# Mutational analysis of a minibinder against a Cytophagales phospholipase

The target was a phospholipase from Cytophagales, possibly a single domain of the enzyme. Its binding site comprised an exposed β-strand edge flanked by aromatic and aliphatic side chains.

Target sequence: MQTHYLSVQKTARFATLHELTDQTRHIWFVCHGYGQLAPYFIQKFAVLPPESHFVVAPEALSRFYMDGFSGKVGATWMTREDRELEIKDYLAYLNQVYKQVISSPKANQKNLQITFWAFRKERLRCRVGPLMGRCILTS

Starting sequence of the 64-residue minibinder: SEEAKEEVIEEAMKIMKQMGGEPEVEEVEYKGRKFRAAYRYLPDGTVIFLISFNLAELEEAEAQ

In the starting model, the binder's third strand paired with the target strand running from Gln113 to Arg120. The binder's first helix covered target Trp28, Phe45 and Trp117, while its second met target Tyr98, Ile114 and Phe116. All structures and binding effects described here were predicted by computation, not measured experimentally. Each step was compared with the baseline, the best design up to that point, and mutations always refer to the binder.

## 1. Ser52Ile and Glu62Lys

Predicted affinity decreased with Ser52Ile and Glu62Lys, and neither was kept. On the third strand, serine had hydrogen-bonded to target Gln113, Thr115 and the Ile114 backbone, whereas isoleucine, lacking a hydroxyl, merely rested against Thr115. In the second helix, lysine lost the glutamate's contact with target Pro130. Either loss could have contributed.

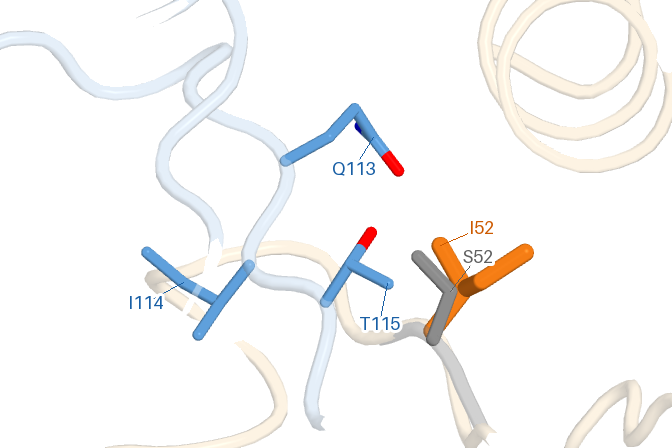
Ser52Ile beside target Gln113, Ile114 and Thr115, with the old side chain gray, the new one orange and target residues blue. In every panel, a dashed line is a polar contact in that particular model; only those that persist from model to model count as bonds in the text.

## 2. Glu7Gln, Ser52Arg and Leu55Asp

Glu7Gln, Ser52Arg and Leu55Asp were predicted to diminish binding greatly and were discarded. No reliable bound arrangement emerged. Binder Glu7 had only grazed target His26, so likelier causes were a bulky arginine in the serine's hydrogen-bonding site and a charge where binder Leu55 had nestled against target Leu112 and Ile114.

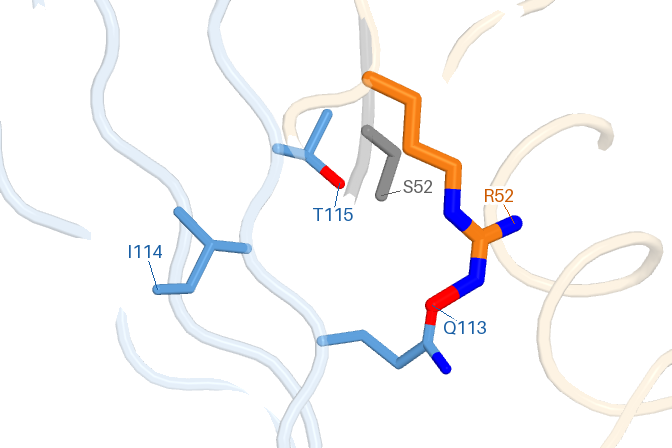
Ser52Arg with target Gln113, Ile114 and Thr115.

## 3. Met16Ala and Leu55Ser

Met16Ala with Leu55Ser sharply decreased predicted affinity, leaving the baseline in place. The variant could not be positioned with confidence. Methionine in the first helix had covered target Trp117, and leucine in the second had covered target Leu112 and Ile114. Shortening both plausibly removed hydrophobic support on either side of the paired strands.

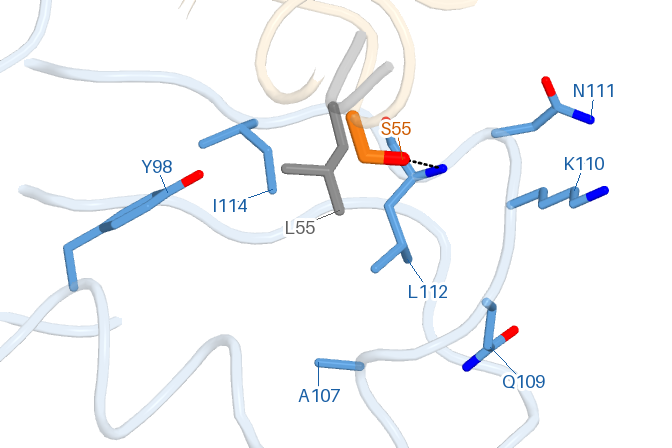
Leu55Ser among target residues including Tyr98, Leu112 and Ile114.

## 4. Leu50Ala

Leu50Ala greatly increased predicted affinity and entered the baseline. This third-strand leucine had lain against target Trp28, Thr115 and Trp117. Alanine scarcely reached the target, but binder Ala12 now met Trp28. The smaller side chain may have let the first helix settle against the aromatic surface, outweighing contacts lost elsewhere with target Cys126 and Val128.

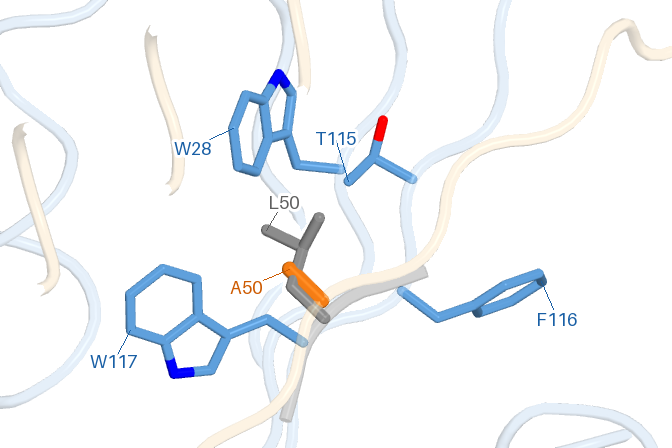
Leu50Ala facing target Trp28, Thr115, Phe116 and Trp117.

## 5. Val8Ala, Phe49Leu and Ser52Thr

Val8Ala, Phe49Leu and Ser52Thr were together predicted to boost binding, and all were carried forward. Threonine preserved the serine's interactions and restored a hydrogen bond to target Gln113. Alanine drew back from target His26, Trp28 and Thr115, while leucine kept the backbone bond to target Ala118 without the phenylalanine's packing. Better polar pairing or reduced crowding might explain the gain, but no mutation was isolated.

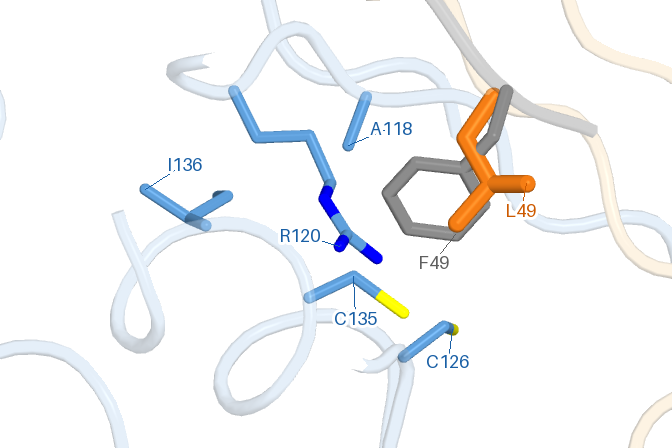
Phe49Leu near target Ala118, Arg120 and Cys135.

## 6. Tyr30Ile and Leu49Phe

Tyr30Ile and Leu49Phe left predicted affinity essentially unchanged and were not adopted. On the first strand, isoleucine retained target Val128 and exchanged Gly129 for Cys126. The restored phenylalanine spread over target Ala118, Arg120, Leu124, Cys135 and Ile136, so a broader contact surface brought no net benefit here.

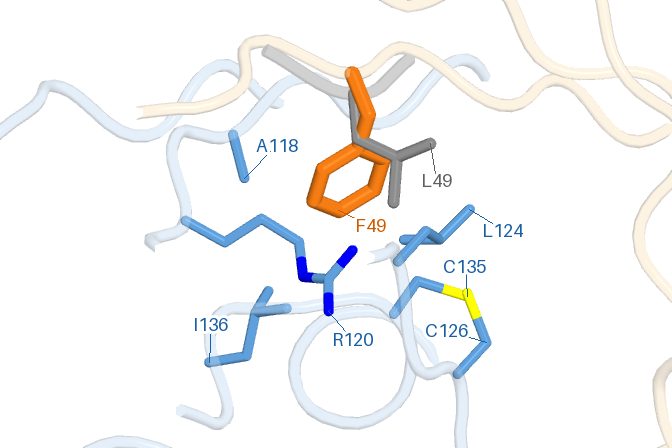
Leu49Phe with target Ala118, Arg120, Leu124, Cys135 and Ile136.

## 7. Tyr30Leu and Leu42Gln

Predicted affinity held steady with Tyr30Leu and Leu42Gln, and the baseline stood. Binder residue 30 shifted from target Val128 and Gly129 to Arg127. On the second strand, glutamine only brushed target Phe119, as leucine had, suggesting that both positions were peripheral.

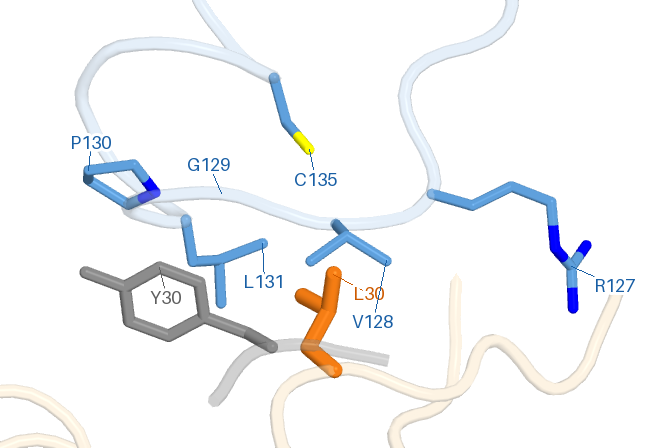
Tyr30Leu alongside target Arg127, Val128 and Gly129.

## 8. Ile15Trp and Ala50Trp

Ile15Trp and Ala50Trp produced a large decrease in predicted affinity and were dropped. The complex could not be modelled reliably. Binder Ile15 had fitted among target Phe45, Val47, Leu48 and Trp117, and binder Ala50 lay near that same tryptophan. Two indole rings probably overfilled this region, consistent with the earlier benefit of shrinking residue 50.

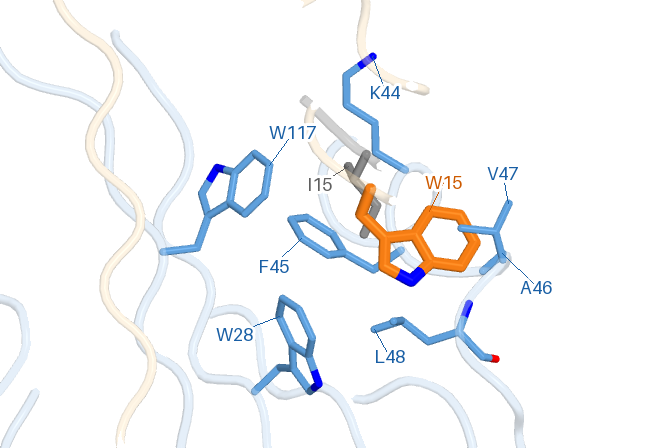
Ile15Trp, superimposed on the baseline's pose, amid target Phe45, Val47, Leu48 and Trp117.

## 9. Ala4Gln, Glu11Pro and Glu62Ala

Ala4Gln, Glu11Pro and Glu62Ala were predicted to diminish binding severely, so none was retained. Glutamine loosened the contact with target Gln113, proline kept target Trp28 but lost Leu48, and residue 62 gave up an already marginal contact. Proline lacks the amide hydrogen needed within a helix, making distortion of the first helix a plausible but unproven cause.

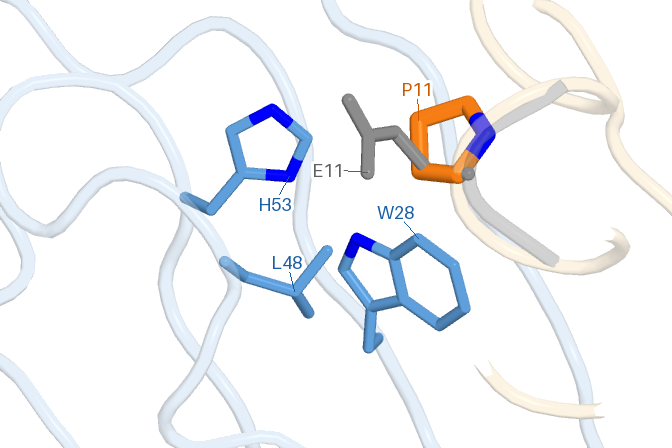
Glu11Pro opposite target Trp28, Leu48 and His53.

## 10. Leu49Ile and Phe53Val

With Leu49Ile and Phe53Val, predicted affinity stayed about level, and the baseline was kept. Isoleucine added contacts with target Arg120, Cys126 and Ile136, while valine lost the packing against target Phe116. Both β-branched residues suit a strand, and their preserved backbone bonds to target Ala118 and Ile114 may have mattered more than side-chain contacts.

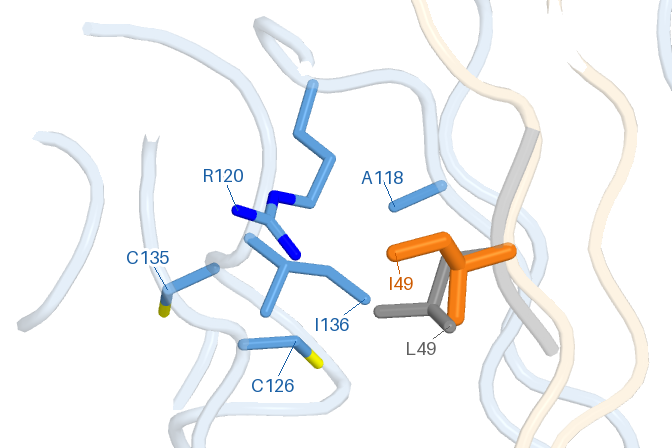
Leu49Ile beside target Arg120, Cys126 and Ile136.

## 11. Ile15Val, Met16Lys and Phe53Asn

Ile15Val, Met16Lys and Phe53Asn decreased predicted affinity steeply and were rejected. No dependable pose was found. The original side chains had covered hydrophobic target residues, including Phe45, Trp117 and Phe116, respectively. A shorter aliphatic group, a charge and a polar amide presumably matched these surfaces poorly, although their effects could not be separated.

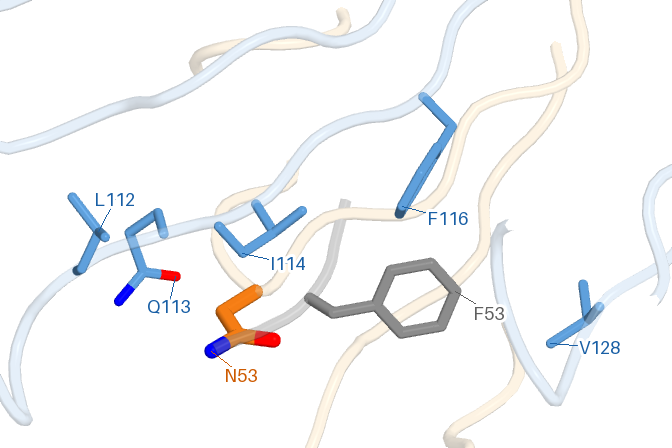
Phe53Asn with target Gln113, Ile114 and Phe116.

## 12. Ser1Arg, Glu7Tyr and Ala12Tyr

The combination of Ser1Arg, Glu7Tyr and Ala12Tyr was predicted to diminish binding strongly and was set aside. Binder residue 1 remained marginal, but Tyr7 lost the glutamate's hydrogen bond to target His26. Binder Tyr12 reached target Thr115 as well as Trp28, yet its bulk may have hindered close seating of the first helix.

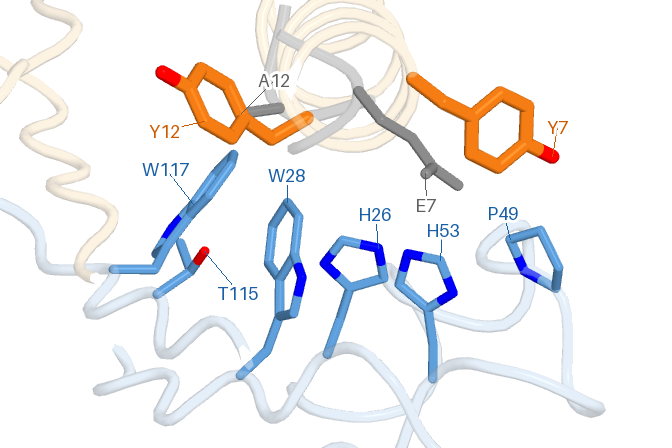
Ala12Tyr and Glu7Tyr near target His26, Trp28, His53 and Thr115.

## 13. Tyr30Lys and Leu49Ile

Tyr30Lys and Leu49Ile made no appreciable difference to predicted affinity and were not kept. Lysine relinquished the tyrosine's contacts with target Val128 and Gly129, while isoleucine maintained the backbone bond to target Ala118. Packing by binder residue 30 therefore appeared dispensable.

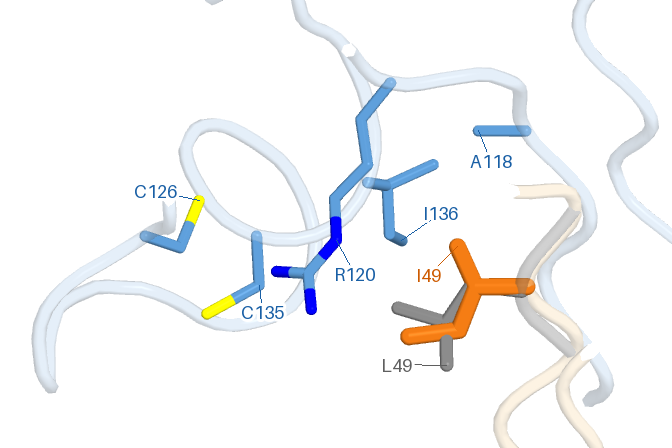
Leu49Ile next to target Ala118, Arg120 and Cys135.

## 14. Ala4Ile and Leu58Val

Predicted affinity was similar after Ala4Ile and Leu58Val, so the baseline remained. Near the start of the first helix, isoleucine extended beyond target Gln113 to Arg25 and His26. In the second helix, valine met target Tyr98 instead of Phe116. These aliphatic exchanges were either individually tolerated or mutually offsetting.

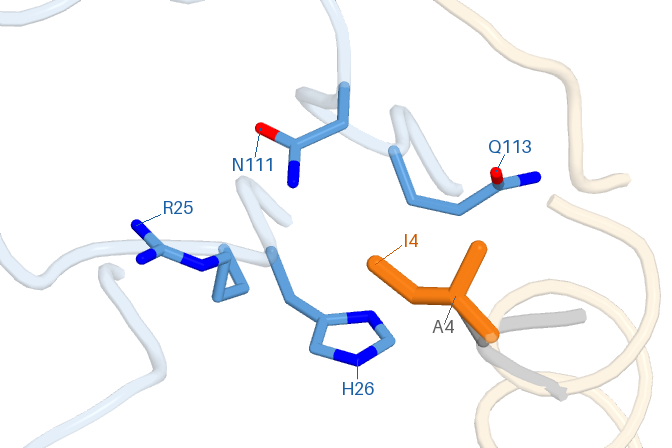
Ala4Ile with target Arg25, His26, Asn111 and Gln113.

## 15. Gly45Gln, Val47Gln and Thr52Gln

Gly45Gln, Val47Gln and Thr52Gln, all on the third strand, had little net effect on predicted affinity and were not carried forward. Binder residue 45 lost its backbone bond to target Glu122, whereas Gln47 added a hydrogen bond to target Arg120. Binder Gln52 still bonded to target Gln113, but no longer to Thr115 or Ile114. Polar gains and losses may have balanced.

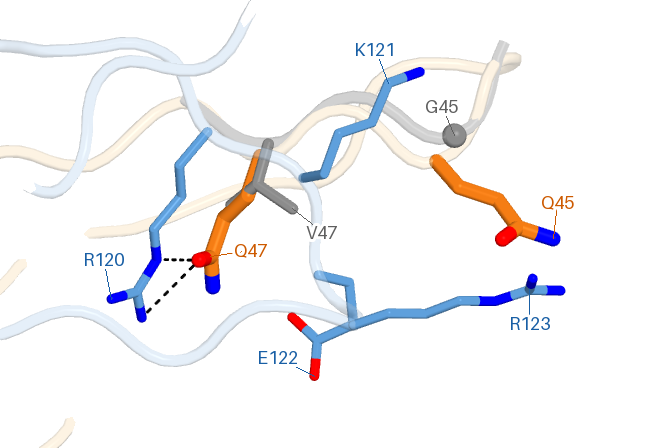
Val47Gln and Gly45Gln along target Arg120, Lys121, Glu122 and Arg123.

## 16. Gly21Tyr and Glu26Val

Predicted affinity increased with Gly21Tyr and Glu26Val, and both joined the baseline. Neither position, in a loop and the first strand respectively, touched the target consistently before or after, so direct contacts did not explain the gain. Valine's preference for strands might have steadied the fold. Elsewhere, binder Tyr30, Thr46 and Ala50 gained packing with target Met132, Phe119 and Trp117, respectively, while contacts with target Glu122 and Ile102 lapsed.

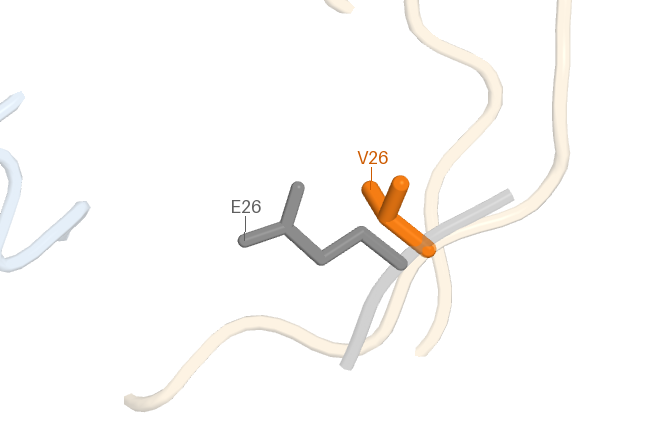
Glu26Val, with no target residue near enough to be drawn.

## 17. Tyr30Val

Tyr30Val left predicted affinity much as it was and was not adopted. Valine contacted target Cys135 where tyrosine had met Met132. This single mutation supported the inference that the position did not need an aromatic ring.

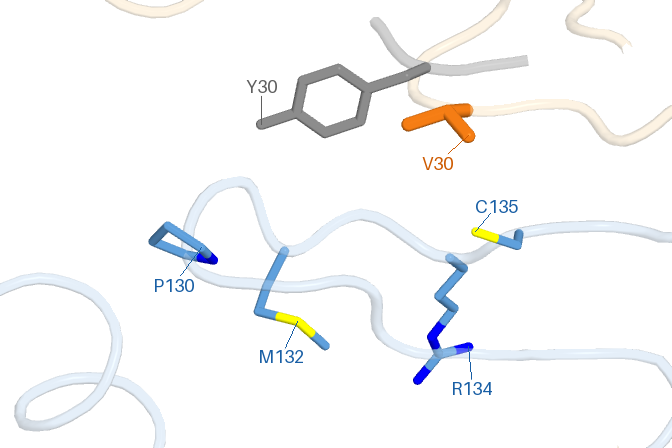
Tyr30Val near target Pro130, Met132, Arg134 and Cys135.

## 18. Glu11Val, Ile15Met and Phe53Leu

Glu11Val, Ile15Met and Phe53Leu were predicted to diminish binding, and the baseline was retained. Valine exchanged target Leu48 for His53, methionine added target Trp28, and leucine lost target Met132 and a backbone bond to Gln113. Hydrogen bonds from binder Glu7 to target His26 and from binder Thr52 to target Gln113 also disappeared, suggesting a wider shift that could not be assigned to one mutation.

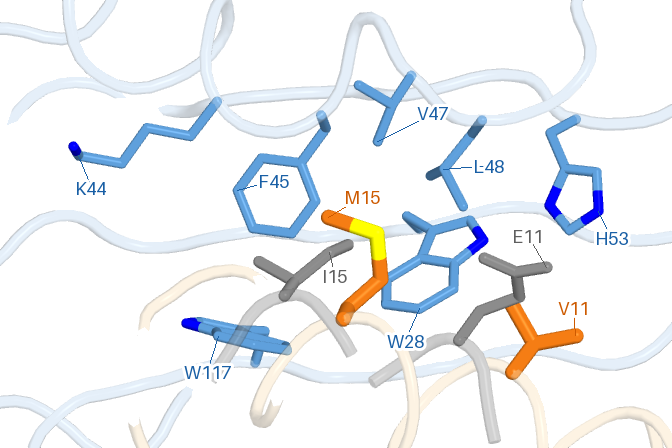
Ile15Met and Glu11Val against target Trp28, Phe45, Leu48, His53 and Trp117.

## The resulting design

The best design arose in step 16, with predicted affinity greatly increased over the start. It carried Val8Ala, Gly21Tyr, Glu26Val, Phe49Leu, Leu50Ala and Ser52Thr, and its interface was modelled with confidence.

Final sequence: SEEAKEEAIEEAMKIMKQMGYEPEVVEVEYKGRKFRAAYRYLPDGTVILAITFNLAELEEAEAQ

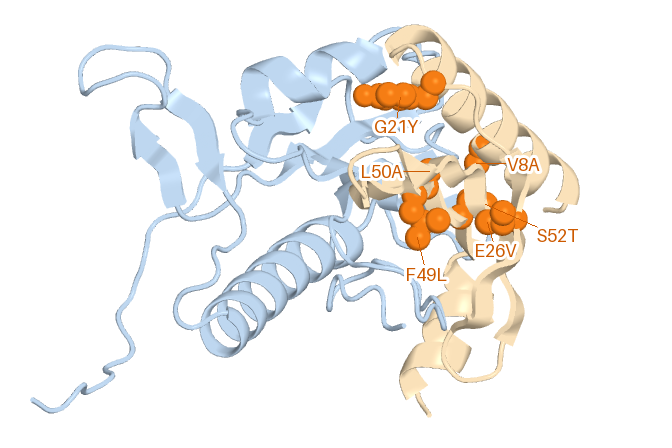
The final complex, with the target pale blue, the binder pale orange and side chains differing from the start as orange spheres.

## What the target wants from a binder

The predictions favored a binder strand whose residues 47, 49, 51 and 53 paired through their backbones with target Arg120, Ala118, Phe116 and Ile114. The clearest side-chain preference was for a small residue at binder position 50, facing target Trp117. At position 52, they favored an uncharged hydrogen-bonding residue such as threonine, near target Gln113 and Thr115.

Around this strand, the favored designs placed moderately sized hydrophobic residues, binder Ile15, Met16, Met19 and Ile48, against target Trp117, and binder Leu55 against target Leu112 and Ile114. They also kept a small Ala12 beside target Trp28 and a hydrogen-bonding Glu7 beside target His26. Binder positions 30 and 49 tolerated several side chains, while Tyr21 and Val26 helped as a pair from outside the interface.

The predictions disfavored large aromatics at binder positions 12, 15 and 50, proline within the first helix, and polar or charged replacements at positions 16, 53 and 55. These cautions came from combined mutations and were therefore less certain individually than the preference for alanine over leucine at position 50.